Side-chain changes in a nanobody designed against a YdhG-like protein

Target, a YdhG-like domain-containing protein from Bacillota: MEQHIETYIKECPLEVQARLIEVHTLIEAIAKDATQCISWGMPTFKMGENLVHYAHNKHHLGLYPGSEAIVFFEDRLNDYKHSKGAIQFPYAKELPVQLIQDIVHYRVESVTANKKAR

Starting nanobody (VHH): QVQLQESGGGLVQPGGSLRLSCSASGSIEGFLFVGWYRQALGKQRELVANIIKGFDPDYIDSVKGRFTISRDNAKNMVYLQMNSLKPEDTAVYFCNAFEIDKGPRLETYYYWGQGTQVTVSS

Predicted structure:
């Protein structure tokens, strides 16, 4: 885990740190070749381009996988508030681990395919 | 699957100390998170102390300086040393952990103990 992301998580409320570590670890395990940084004030994974961001919010974890991913997964997002660029995962609900993994896999495959097409 | 079993609870006077133990039936080395929660009568369960793998222990303000969480990977034990106990520390204390399986599917396994009663009364 990149040091600035560690600092970000430690500065969050104690009760949400476990959820942030879980999400970070899931993304890291899937996006093994991604670099990690803080971008736009958020933990960010990159593979030549931004892959995904996540962030702590007062009542939810925000996931920012890019608009193409949100469109692609639209039929699986009915239980979650979402916009063109963000998905909200309430802390009060169980984390949808499989959905998050599928979104990150989609992003990794999409970014990898774009590189090969060039 | 890992099972967690708490011990070390009991009745103690204000200002006293207790050491809670959490015994795991398997290796805790892979635990990404270990924590102690407490639930007082009529209240919601609250996290009081945790260790996230690779991070220093952390605590809620009301127990900071009085409680110490630790883990012993060699013995598969998690501990909560509780000093300067107050009546408001009275609760059932639960050991909790989770890990992410490194198999082809990344599955999260959550583990809870059964709880141990701590009573601080004169």

The site is a largely helical face of the target, running from M1 to I30 and joined by V97 and Q101. Initially, nanobody CDR1 lies against target A18, I21 and T25. CDR2 covers the N-terminal part, including target K10 and L14, while CDR3 extends from target A18 and E22 to I30 and Q101. Numbering is sequential along each chain, not by an antibody scheme.

Nothing was assayed: all structures and effects on binding are model predictions. Each trial changes the parent, the best nanobody so far, and is compared with it.

Trial 1. Under L32V/E107K, the predicted interface becomes much weaker. In the parent, CDR1 residue L32 rests against target I21 and T25, while CDR3 residue E107 has no steady partner. With one shortened and the other reversed in charge, the nanobody cannot be placed reliably. The starting design remains the parent.

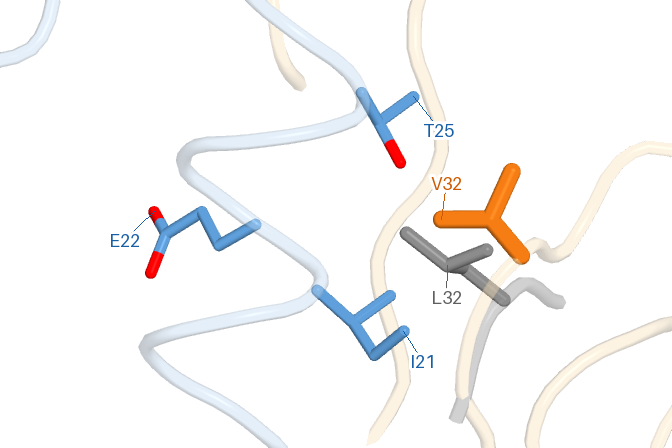
L32V beside target I21, E22 and T25, with the old side chain gray, the new one orange and target residues blue. The close-ups each come from a single predicted structure, whose polar contacts are dashed; the description keeps to bonds found in a majority of the models.

Trial 2. With L32V alone, the nanobody is predicted to grip the target far worse. Its position is again uncertain, so the loss does not require E107K. Valine is shorter and branches nearer the backbone, which may leave target I21 and T25 less well covered in this parent.

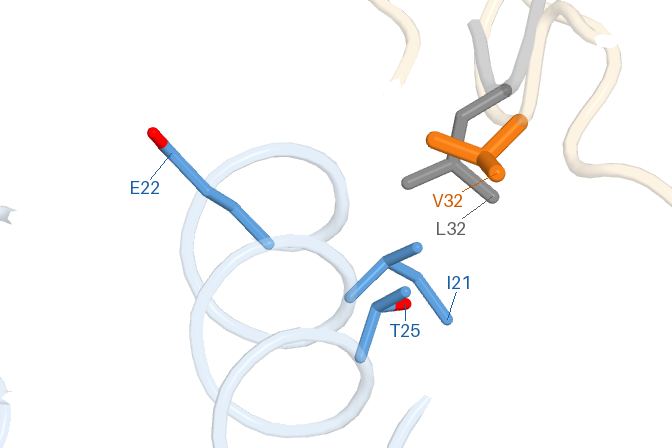
L32V with target I21, E22 and T25.

Trial 3. If given F33W/F98L, the nanobody is expected to bind much less strongly. F33 in CDR1 and F98 in CDR3 both meet target A18, and F98 also meets target E22. Enlarging one ring and removing the other may spoil the fit around the small alanine, but no dependable complex emerges to show this.

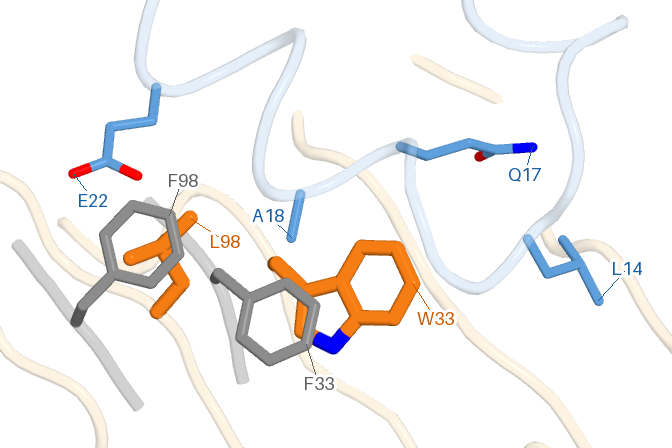
F33W/F98L with target L14, Q17, A18 and E22.

Trial 4. The P104G variant is computed to be a much weaker binder than the parent. CDR3 residue P104 has no lasting target contact, so lost contacts do not explain the variant's unresolved binding mode. Glycine frees a backbone that proline restrains, which may matter in this background.

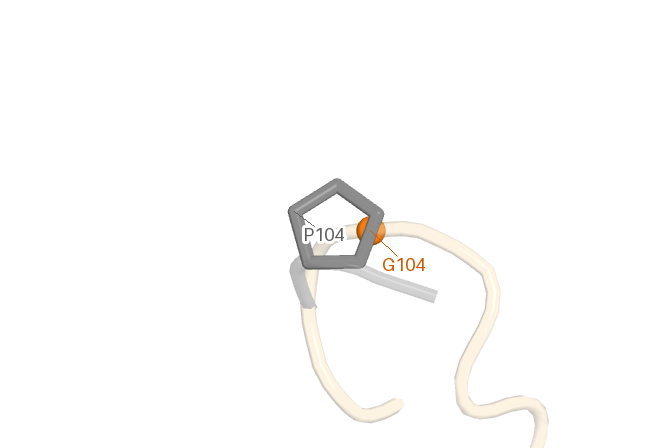
P104G, with no target residue close enough to be drawn.

Trial 5. Should the nanobody carry D58S/Y110M, its predicted affinity falls sharply. D58 in CDR2 forms a salt bridge with target K10 and touches target L14, while Y110 in CDR3 lies against target E22 and hydrogen-bonds to it. Serine lacks the charge and methionine the hydroxyl. The variant has no trustworthy placement, and either change could be responsible.

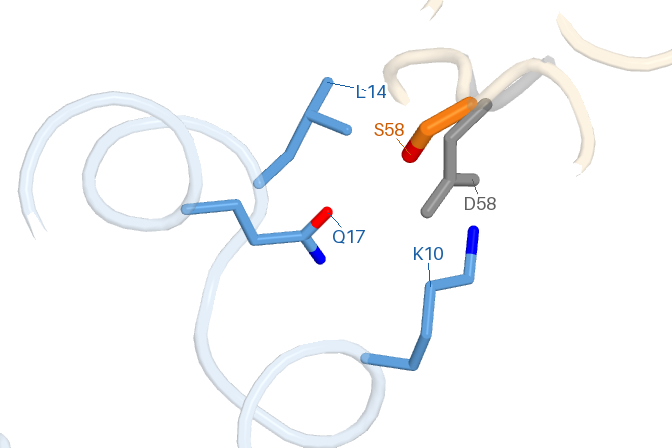
D58S, laid onto the earlier design's pose, with target K10, L14 and Q17.

Trial 6. Under F33V/I100L, the modelled interface weakens greatly. Valine removes the ring next to target A18, and leucine shifts the branching of the CDR3 side chain that covers target T25 and L26. Both remain nonpolar, suggesting that shape matters at one or both positions, although the arrangement is too uncertain to inspect.

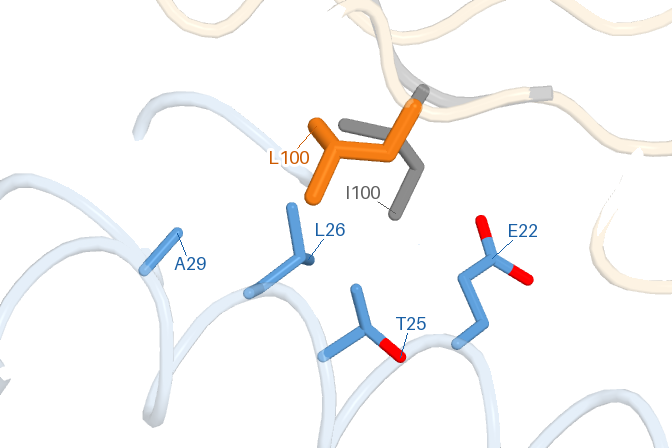
I100L with target E22, T25, L26 and A29.

Trial 7. With F33L/D58N, the predicted grip is far poorer. Leucine replaces the flat aromatic surface against target A18, and asparagine keeps aspartate's size without the charge that pairs with target K10. No convincing complex forms, and the two effects cannot be separated.

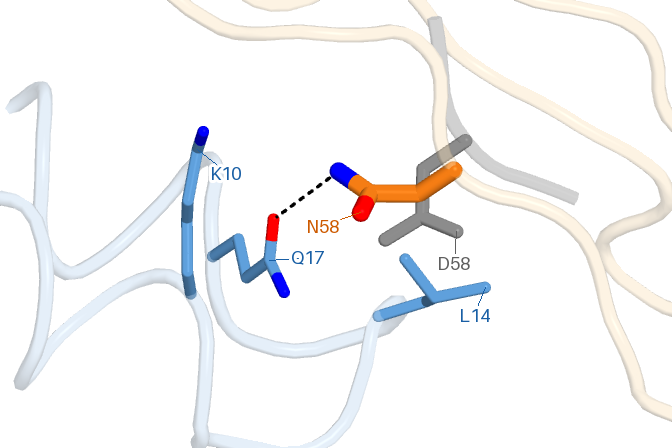
D58N with target K10, L14 and Q17.

Trial 8. If changed by F33Y, the nanobody is predicted to bind far less strongly. Only a hydroxyl is added to the ring beside target A18, yet the binding orientation becomes uncertain. The contacts offer no explanation, and the starting design is still the parent.

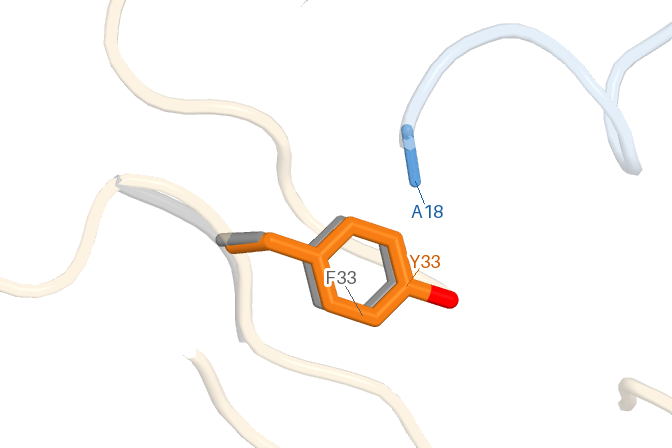
F33Y with target A18.

Trial 9. The F33Y/F55M variant is predicted to be a much stronger binder. Y33 keeps the contact with target A18. In CDR2, M55 retains those of F55 with target M1, E6 and K10 but gives up I21, and nanobody I100 gains target E22. Flexible methionine may fit this end of the helix better than a rigid ring. Comparison with trial 8 shows that F55M helps when Y33 is present, but not whether Y33 itself contributes. This variant becomes the parent.

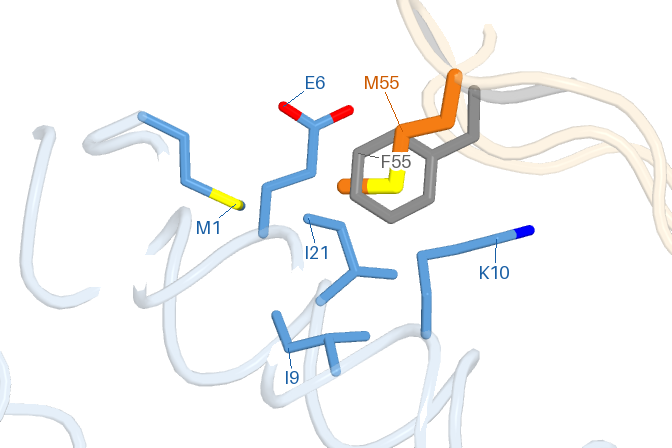
F55M with target M1, E6, I9, K10 and I21.

Trial 10. Should the nanobody carry Y59F/L106F, its computed affinity drops steeply. Position 59 in CDR2 only grazes target L14 with either ring. CDR3 residue L106 nestles among target L26, A29, I30 and Q101, with a backbone hydrogen bond to Q101, whereas F106 keeps only L26 and A29. Nanobody L32, I100 and T108 also lose target I21, L26 and E22, respectively. The ring at 106 plausibly displaces the loop, though neither change is tested alone.

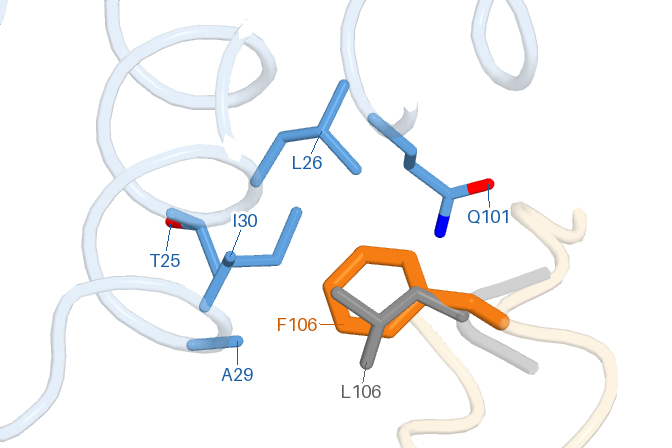
L106F with target T25, L26, A29, I30 and Q101.

Trial 11. Under D58E, the predicted interface becomes weaker. Glutamate preserves the salt bridge to target K10 and the contact with L14, presses against K10, and adds a hydrogen bond to target Q17. These extra contacts bring no benefit, perhaps because the longer side chain crowds the site.

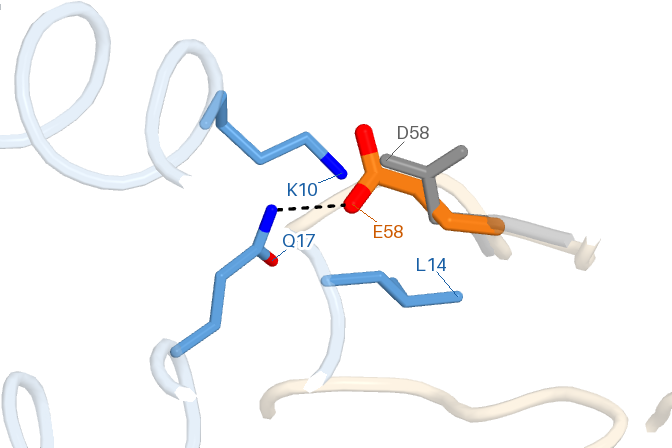
D58E with target K10, L14 and Q17.

Trial 12. With I52L/R105S, the nanobody is expected to hold the target far less well. In CDR2, L52 adds target Q17 to the I21 contact of I52. In CDR3, S105 makes a backbone hydrogen bond to target Q101, where R105 only brushed target Q98. However, nanobody L32, I100 and L106 lose target I21, E22 and L26, respectively, so the local gains appear to cost packing elsewhere.

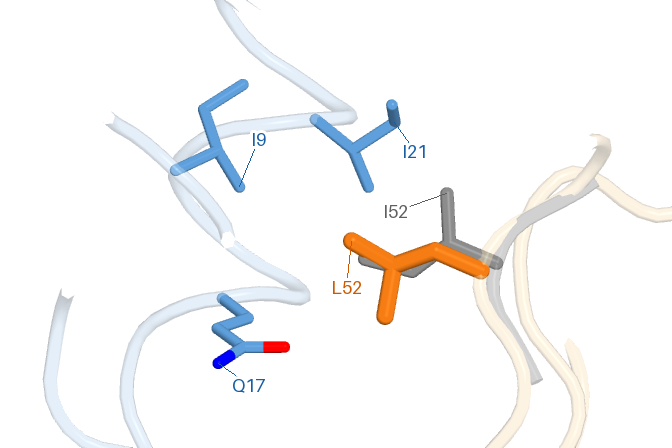
I52L with target I9, Q17 and I21.

Trial 13. If given L32V/P104G, the nanobody is predicted to bind more strongly. V32 meets target I21 and T25 as leucine did, and position 104 still has no steady partner, so the contacts do not account for the gain. Each change alone was strongly unfavorable in the starting design, suggesting that their effects depend on each other or on F33Y/F55M. Both are carried forward.

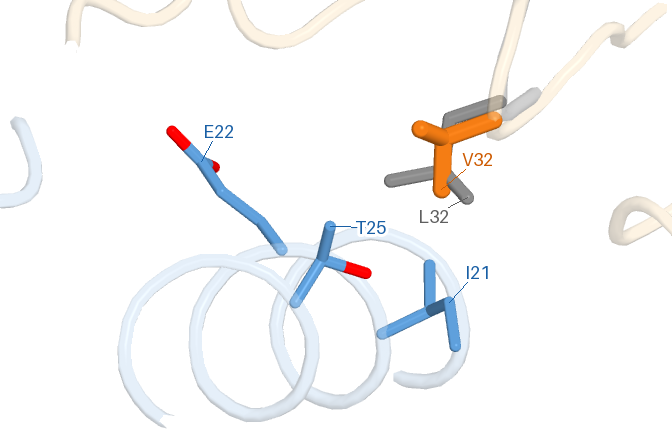
L32V with target I21, E22 and T25.

Trial 14. The N50P variant is a far weaker binder in the prediction. N50 in CDR2 lightly touches target L14 and Q17, whereas proline sits against L14. Nanobody Y33 gains packing and a hydrogen bond with target E22, and I52 reaches target Q17. However, V32 loses target I21, F98 loses target A18, and D56 loses its backbone hydrogen bond to target K10. Proline, which lacks a backbone NH, may distort the base of CDR2 and shift the interface.

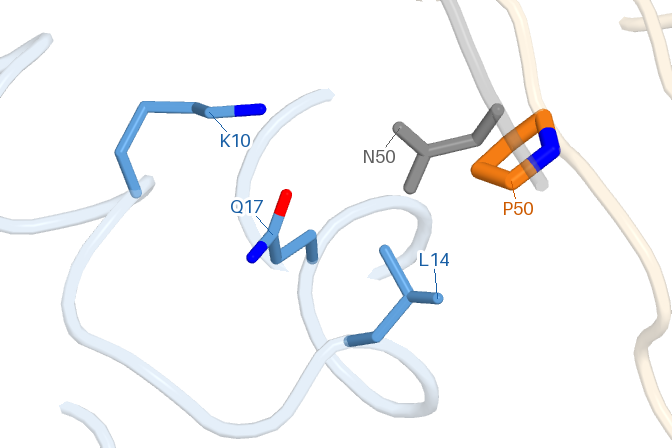
N50P with target K10, L14 and Q17.

Trial 15. Should the nanobody carry I100Y, its expected affinity falls sharply. I100 fits against target T25 and L26, and with tyrosine no reliable arrangement is found. The large ring is probably too bulky for this part of the helix.

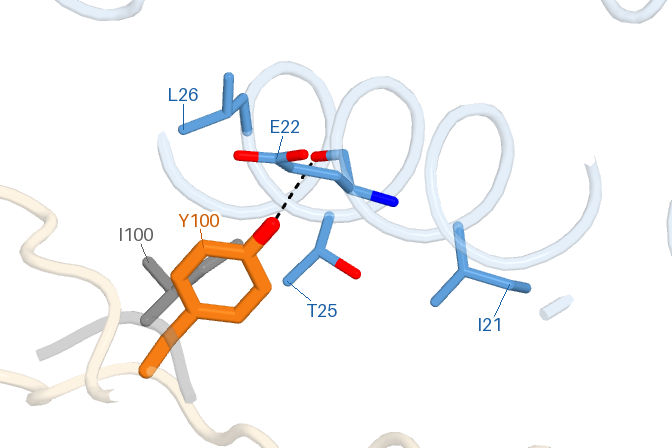
I100Y with target I21, E22, T25 and L26.

Trial 16. Under Y33P/D58L, the computed interface becomes far weaker. Proline removes the ring that now covers target A18 and I21 and constrains CDR1, while leucine puts nonpolar bulk beside charged target K10. Either could account for the poorly defined complex.

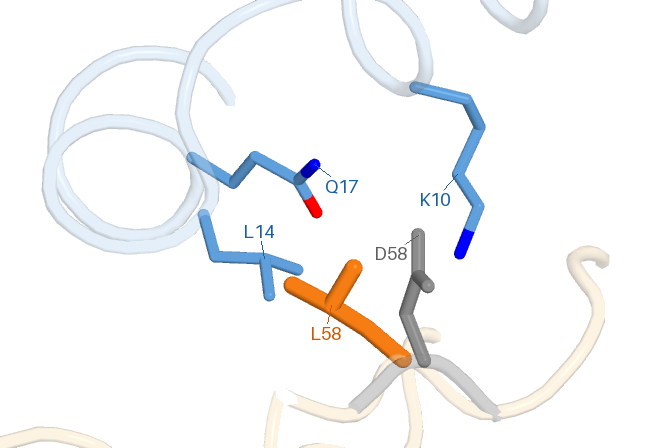
D58L, laid onto the earlier design's pose, with target K10, L14 and Q17.

Trial 17. With D58Y/L106Y, the modelled grip is much worse. Large rings replace both the acid beside target K10 and the leucine among target L26, A29, I30 and Q101. Crowding at either site is plausible, but the variant's position on the target is unresolved.

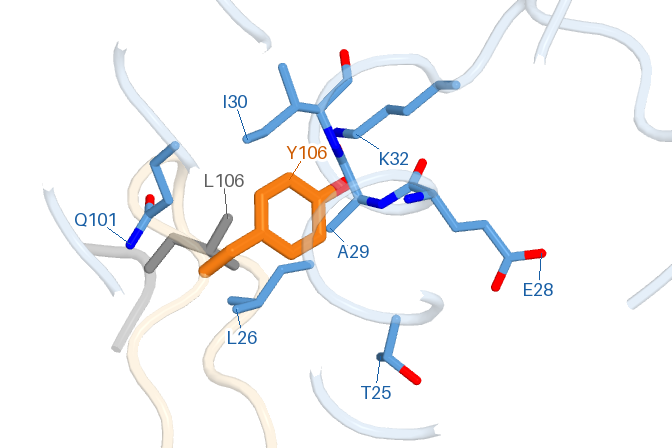
L106Y, laid onto the earlier design's pose, with target T25, L26, E28, A29, I30, K32 and Q101.

Trial 18. If changed by D58G, the nanobody is predicted to bind more strongly. The salt bridge to target K10 disappears, and glycine only skims K10 and L14, while nanobody N50 now settles against target L14. Room or backbone freedom may be worth more here than charge. This agrees with D58E, and the other replacements of D58 all came with a second change. D58G enters the parent.

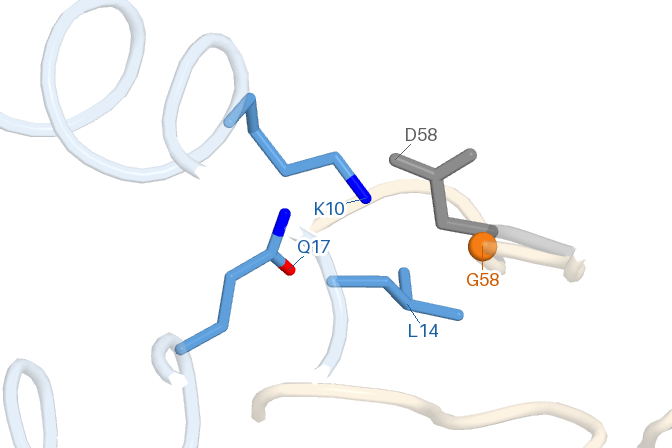
D58G with target K10, L14 and Q17.

Trial 19. The I100V/K102R variant is predicted to be neither appreciably stronger nor weaker. V100 keeps target T25 and L26 but no longer reaches E22, and nanobody L106 loses target L26. CDR3 position 102 has no steady contact as lysine or arginine. Valine shares isoleucine's branching near the backbone, which may explain the tolerance. The parent is retained.

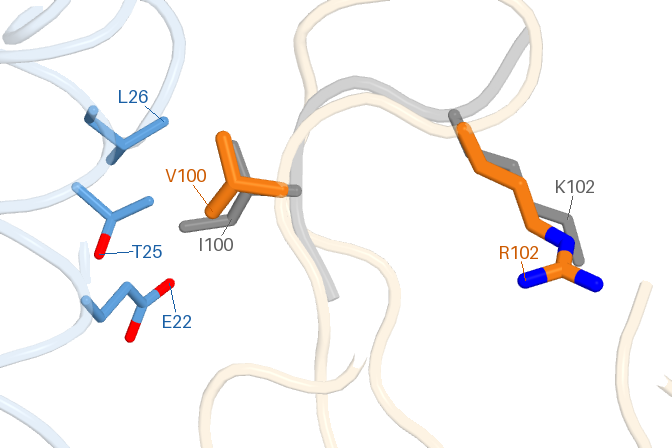
I100V/K102R with target E22, T25 and L26.

The best design is that of trial 18, carrying L32V/F33Y/F55M/D58G/P104G. It is predicted to bind far better than the start, with a confidently modelled interface.

Final nanobody: QVQLQESGGGLVQPGGSLRLSCSASGSIEGFVYVGWYRQALGKQRELVANIIKGMDPGYIDSVKGRFTISRDNAKNMVYLQMNSLKPEDTAVYFCNAFEIDKGGRLETYYYWGQGTQVTVSS

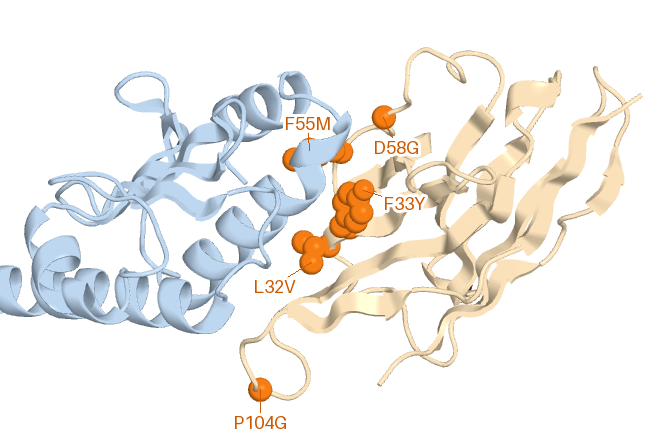
The whole final complex, with the target pale blue, the nanobody pale orange and side chains that differ from the start as orange spheres.

The predictions favor closely fitted nonpolar side chains along this target's helical face. In the final model, aromatic nanobody residues Y33 and F98 cover target A18 and I21, with V32 and I52 also meeting I21. Position 100 appears to suit isoleucine or valine against target T25 and L26. Leucine at 106 fits among target L26, A29, I30 and Q101, with its backbone hydrogen-bonded to Q101. Nanobody T108 and Y110 supply hydroxyls for target E22.

Toward the target's N-terminus, the predictions favor flexible methionine at 55, at least alongside Y33, and glycine at 58. Target K10 is held by M55 and the D56 backbone without needing the salt bridge from 58. Framework L47 and N50 cover target L14, and N50 hydrogen-bonds to target Q17.

The predictions disfavor proline at 50, glutamate at 58, tyrosine at 100 and, on the evidence of paired changes only, aromatic rings at 106. They also caution against judging a change by its added contacts or in a single background: L32V, F33Y and P104G each weaken predicted binding of the starting design, yet all are present in the best one.